The target is an IrrE N-terminal-like domain-containing protein from Clostridium.

Target sequence: MNKIIKNQVNKLIKKYNTHNAFEIADELGIIVIKEPLDDNINGFYQYFKRNRIIYINSKLDEHNQLIVASHELGHAILHSKLNIVFLEENTFCVKNRYEKEANMFAIELLLQDKILNQYIGYTLDQISAAESIPLELLKLKFKV

Starting binder sequence: MSEEELIELIEEYIFTKKTIETLESSIARPEEYSERVLNAYRSLAEYYKRLAEELAEEIKEALQ

Backbone model:
Amino acid sequence: MNKIIKNQVNKLIKKYNTHNAFEIADELGIIVIKEPLDDNINGFYQYFKRNRIIYINSKLDEHNQLIVASHELGHAILHSKLNIVFLEENTFCVKNRYEKEANMFAIELLLQDKILNQYIGYTLDQISAAESIPLELLKLKFKV
Amino acid sequence: MSEEELIELIEEYIFTKKTIETLESSIARPEEYSERVLNAYRSLAEYYKRLAEELAEEIKEALQ
């Protein structure tokens, strides 16, 4: 299962020569809307009138907006016909299958295997700090 | 169905109910959001309410 998601992410990165979720969404014709949302909602993905639409809570700082966009792009690719809300309380420690898959997509997009060579000998905590990636999301990539 | 499959179904139901609560709370404060966001919230709430009914029926059947 993780190999399937990693392969899909690697294909997107290769095809569009970027790992930035906003750039990939633009290339795919996915609509990205940044607006103030409920404090308990990081973002959501909606399929509406044959459009894939990503909403990102604009109250988040730019770095967290990119993390959320990477998660929502996961829904647009893996769960394209669903409507899914990303709740703040479920950030990266969620048991729901669809949220787990979107988080797997996000971490593979945010941190490619080739960059890990720079971190030989680092702990996960150190990588998390260096890349500004939440530890719980990073743990999904290393299955710890 | 396996125990693990049942747990996942229950977790999905719980997620669905919490999501409905959040959306309904936001809809009750319409002045805080754009009409585009409010319409999206209403559409999502309808979607999740139908999903919750389907999940409840699946759980009921699995427990029999």

All structures here are predicted, and every effect on binding is a computed judgment of the modelled interface, not a measurement.

## Mutant 1

What do L44D and Y48R do in the binder's second helix?

Result: The modelled interface deteriorates, and the starting design remains the parent sequence, the best so far. L44 rests against the target's F44 and N83, whereas aspartate loses F44 and only grazes N83 and V85. R48 keeps a hydrogen bond to the target's N83 backbone but trades V85 for I84. Charged side chains may suit this partly hydrophobic patch poorly.

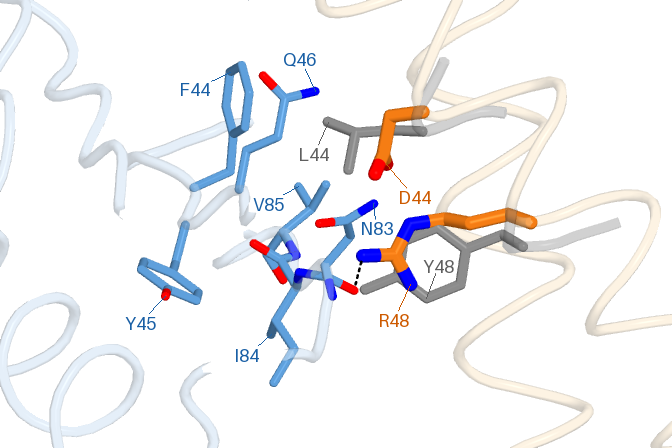
Y48R and L44D near the target's F44, N83 and V85, with old side chains gray, new ones orange and target residues blue. Only one of the repeated predictions is pictured each time, with dashes for its possible hydrogen bonds; only those that persist from model to model count as bonds in the text.

## Mutant 2

How do T19V and S26A, each removing a hydroxyl from the first helix, affect the complex?

Result: They are predicted to stabilize it, and both enter the parent sequence. V19 retains threonine's contact with the target's V85 and adds L87, plausibly a better match for these nonpolar neighbors. A26 still touches the target's D38, without serine's hydrogen bond.

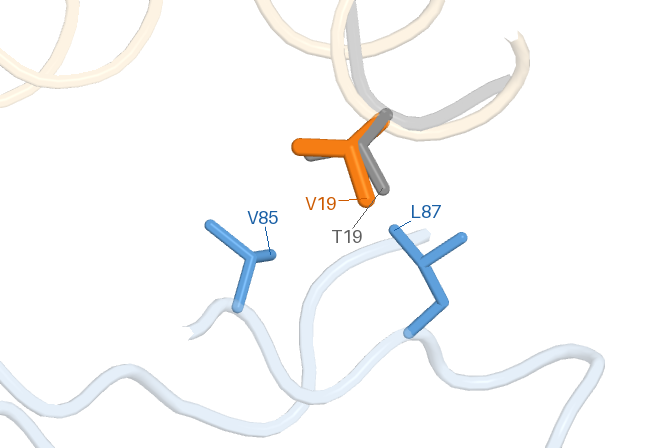
T19V beside the target's V85 and L87.

## Mutant 3

What follows from F15H in the first helix and R50V in the second?

Result: This mutant is superior by the score and becomes the parent sequence. F15 lies against the target's N96 and E99, while histidine, a ring with polar nitrogens, meets L87 and hydrogen-bonds to N90. Binder position 50 has no lasting target contact either way, though it may still contribute.

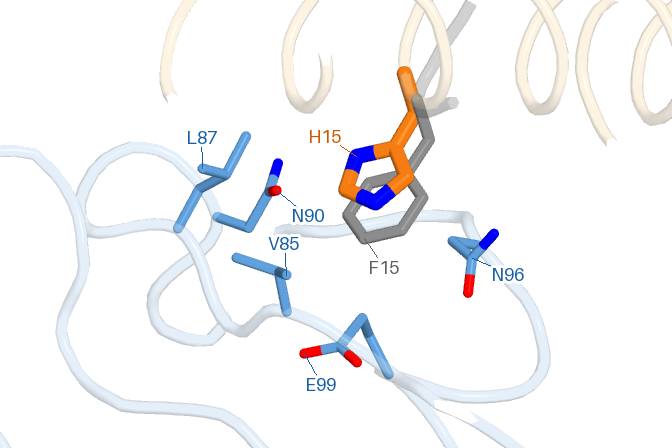
F15H among the target's L87, N90, N96 and E99.

## Mutant 4

How does the binder respond to E11T in the first helix, Y33M in the loop, and L44W and Y47Q in the second helix?

Result: Predicted binding weakens sharply, so the parent sequence stays. The mutant cannot be placed reliably, leaving its contacts unknown. Tryptophan might crowd the site L44 fills against the target's F44, N83 and V85, but any of the replacements could be responsible.

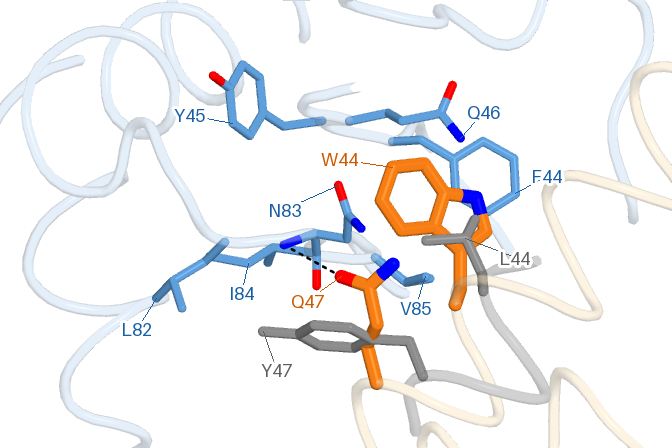
L44W and Y47Q near the target's F44, N83 and V85.

## Mutant 5

What happens with E12D in the first helix and A40I in the second?

Result: The mutant is far inferior by the score and is dropped. D12 gains a hydrogen bond to the target's N96, and I40 meets the target's F44 and Y55 as alanine does. However, the binder's S34 loses its hydrogen bond to the target's E35, and its R36 leaves Y55. Isoleucine's bulk may push these neighbors away.

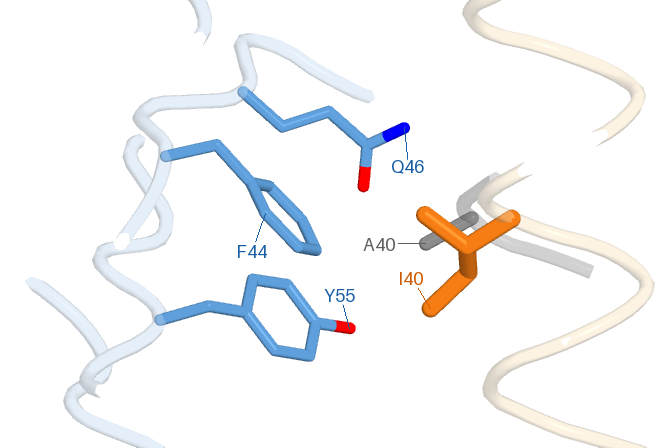
A40I facing the target's F44 and Y55.

## Mutant 6

What do E12I, T16S, K18R and T22V do together along the first helix?

Result: The modelled interface improves, and all four are carried forward. Lysine only brushes the target's L87 and E89, but R18 lies against both and forms a salt bridge with E89. V22 adds the target's N40 to I41 and L87. I12 remains peripheral and S16 makes no stable contact, so R18 and V22 are the likelier contributors.

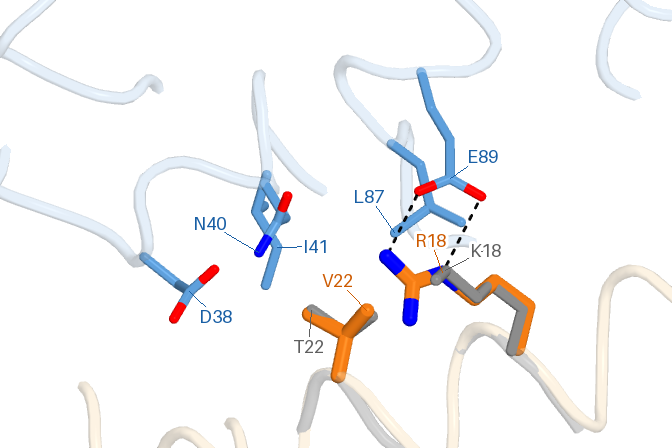
T22V and K18R with the target's N40, I41, L87 and E89.

## Mutant 7

What is the effect of E8H and R18I, both in the first helix?

Result: They are predicted to destabilize the complex severely, and neither is kept. No dependable binding position emerges. In the parent sequence, E8 touches the target's R97 and R18 pairs with its E89, so losing these complementary charges is a plausible cause.

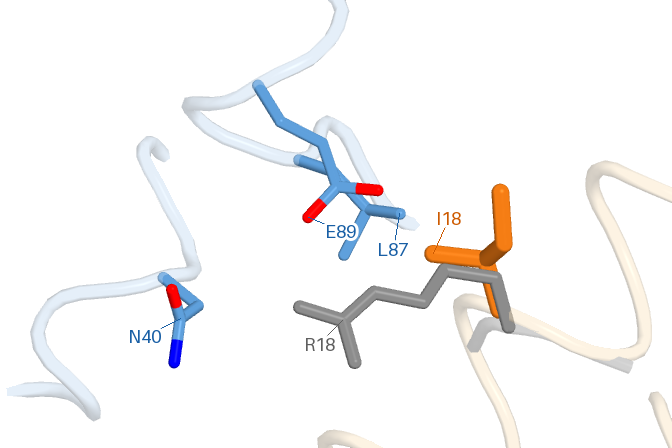
R18I, overlaid on the parent sequence's pose, near the target's N40, L87 and E89.

## Mutant 8

How do the larger side chains of V19M and A26V fare in the first helix?

Result: The modelled interface deteriorates markedly, and the parent sequence stands. M19 still meets the target's V85 and L87, and V26 its D38. Yet the binder's R18 loses the target's L87, and V22 loses N40, suggesting that extra bulk disturbs how the helix sits.

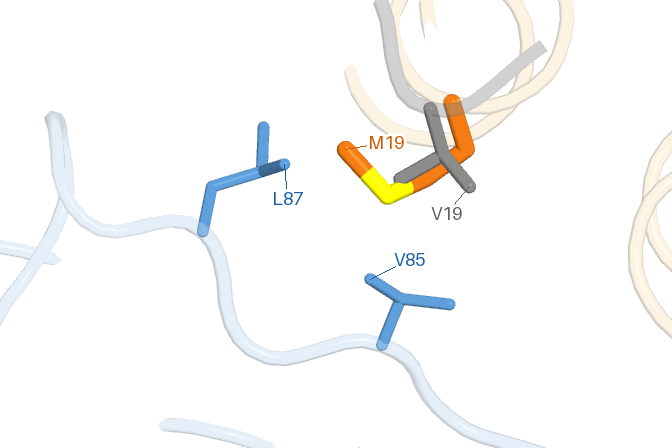
V19M against the target's V85 and L87.

## Mutant 9

What comes of Y47L and Y48M, which replace neighboring tyrosines in the second helix?

Result: Binding is predicted to weaken greatly, so both tyrosines stay. L47 preserves contact with the target's N83. M48 loses tyrosine's contact with the target's V85, including a backbone hydrogen bond, though the pair cannot show which replacement matters.

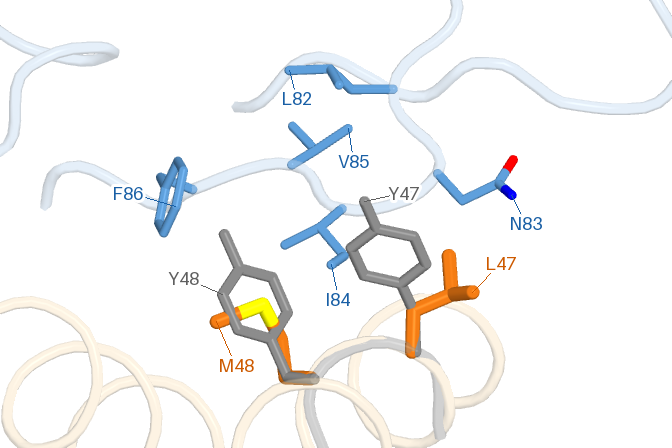
Y48M and Y47L near the target's N83 and V85.

## Mutant 10

How do E8D in the first helix and Y33F in the loop change predicted binding?

Result: They strengthen it, giving a new parent sequence. The shorter D8 turns a simple contact with the target's R97 into a salt bridge. F33 gives up a hydrogen bond to the target's D38 but still lies against L37 and D38, so the hydroxyl appears dispensable. The binder's H15 also gains a hydrogen bond to the target's V85 backbone.

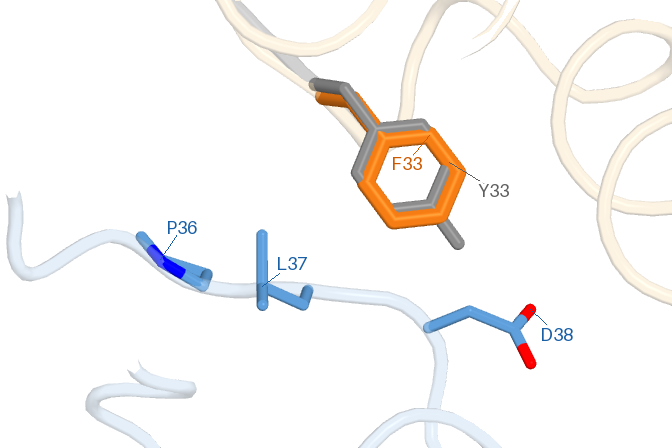
Y33F beside the target's L37 and D38.

## Mutant 11

What happens when F33L in the loop accompanies Y47V in the second helix?

Result: By the score, this mutant is much inferior and is set aside. L33 keeps the target's L37 but loses D38, and V47 scarcely reaches its N83. The salt bridge from the binder's R29 to D38 also disappears. Smaller side chains may cover these sites less well than rings.

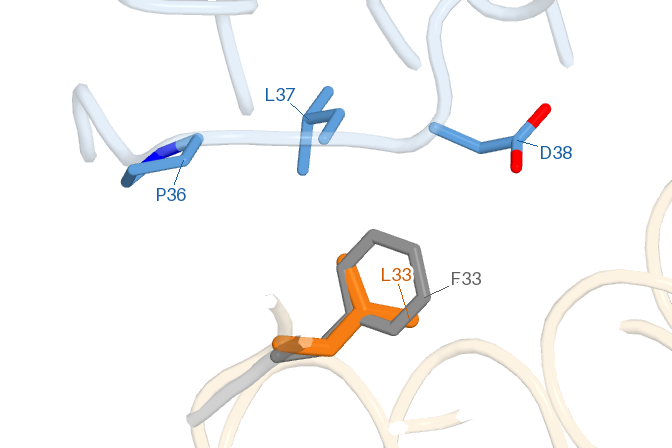
F33L next to the target's L37 and D38.

## Mutant 12

What difference do E11Y in the first helix and L38I in the second make?

Result: The modelled interface is essentially unchanged, and the parent sequence is retained. Y11 touches the target's K95 as glutamate does, suggesting that a negative charge is unnecessary there. Binder position 38 has no persistent target contact with either side chain.

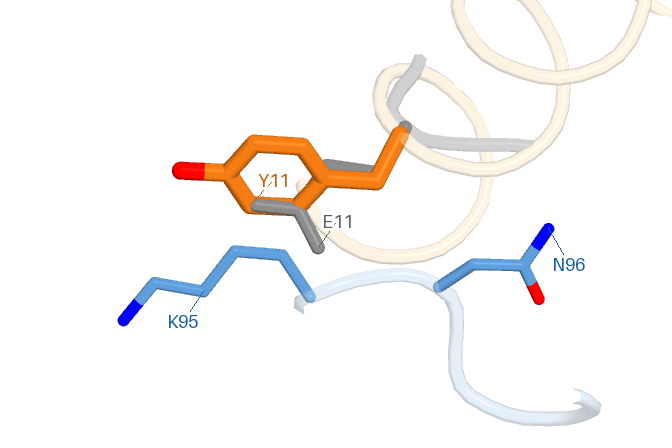
E11Y near the target's K95 and N96.

## Mutant 13

How does the complex respond to P30A in the loop and Y48A in the second helix?

Result: Its predicted stability is about the same, and neither replacement is adopted. Binder position 30 stays off the interface. A48 loses tyrosine's hydrogen bonds to the target's N83 and V85 backbone, while the binder's A40 gains contact with the target's Y55. The contacts do not readily explain this tolerance, which casts doubt on blaming position 48 for mutants 1 and 9.

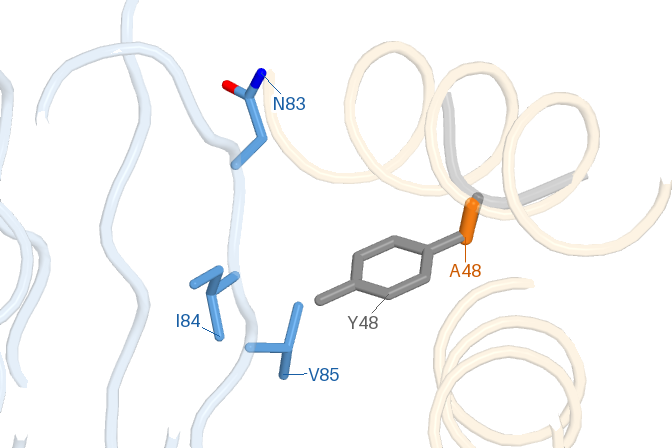
Y48A opposite the target's N83, I84 and V85.

## Mutant 14

What do V37M and Y47H do in the second helix?

Result: The mutant is heavily inferior by the score and goes no further. M37 extends beyond the target's E35 and L37 to F44 and Y55, but the binder's Y41 loses the target's I41 and F44, and R36 loses Y55. Methionine may displace these neighbors. H47, meanwhile, only skims the target's N83.

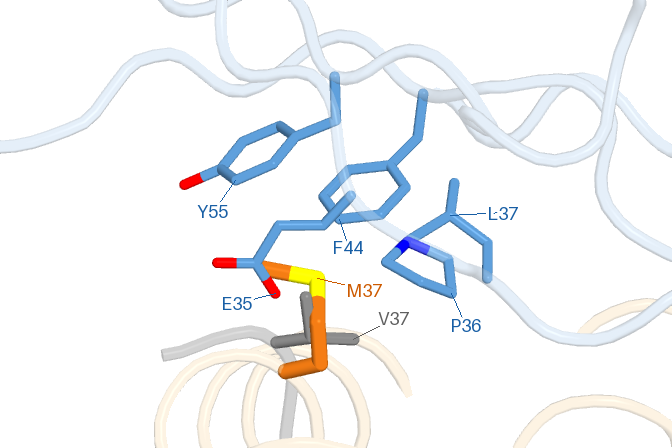
V37M among the target's E35, L37, F44 and Y55.

## Mutant 15

What is the outcome of S43G with Y47V, also in the second helix?

Result: The pair is predicted to weaken binding and is discarded. Glycine loses serine's faint contact with the target's Q46 and may loosen the helix. V47 again hardly reaches the target's N83, and the binder's H15 loses its hydrogen bond to the target's V85.

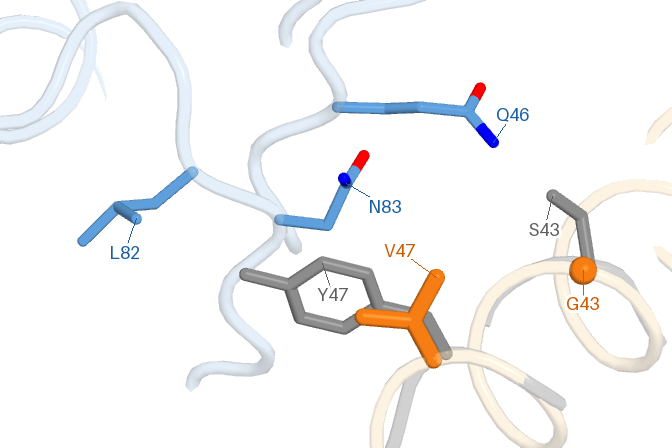
Y47V and S43G near the target's Q46 and N83.

## Mutant 16

How do Y47F and Y48F fare, keeping the second helix's rings without their hydroxyls?

Result: The modelled interface deteriorates, leaving the parent sequence in place. F47 still touches the target's N83, and F48 its V85, but the hydrogen bonds from position 48 vanish. Since A48 is tolerated without them, either the hydroxyl at 47 matters or an unbonded ring at 48 is unfavorable.

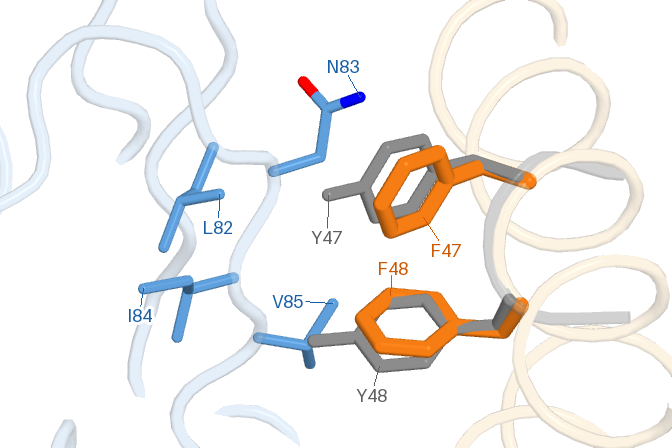
Y48F and Y47F beside the target's N83 and V85.

## What the target wants

The best design is mutant 10, which is far superior to the start by the score and has a confidently predicted interface.

Final binder sequence: MSEEELIDLIEIYIHSKRVIEVLESAIARPEEFSERVLNAYRSLAEYYKVLAEELAEEIKEALQ

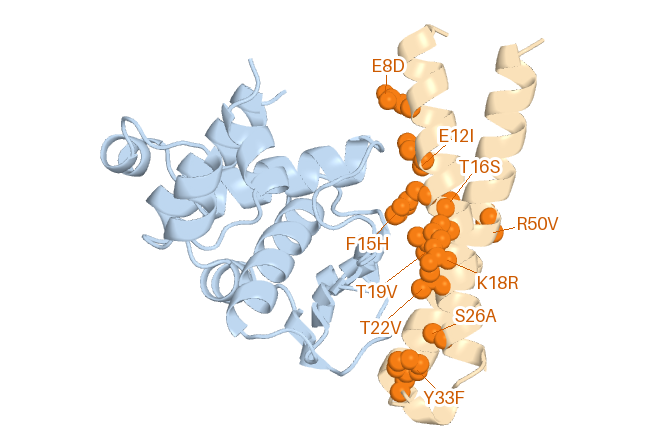
The whole final complex, with the target pale blue, the binder pale orange and side chains that differ from the start as orange spheres.

Because replacements come in groups, individual preferences are inferences. Along the binder's first helix, the predictions favor compact valines at 19 and 22 against the target's V85, L87 and I41, histidine at 15, and a small alanine at 26. Complementary charges accompany them: the binder's D8 and R18 pair with the target's R97 and E89, and further along, its R29 and R36 pair with D38 and E35.

In the binder's loop, the predictions favor an aromatic ring at 33 over the target's L37 and D38. In the second helix, they favor keeping V37, A40, Y41 and L44 as a snug, largely nonpolar surface around the target's L37 and F44. Y47, beside the target's N83, is worth preserving, since every mutant replacing it is inferior by the score. Binder positions 11 and 48 appear more tolerant.

The predictions argue against added bulk at binder positions 19, 26, 37 and 40, aspartate or tryptophan at 44, and removing the charges at 8 and 18 together. A larger side chain can keep or extend its own contacts while its neighbors lose theirs.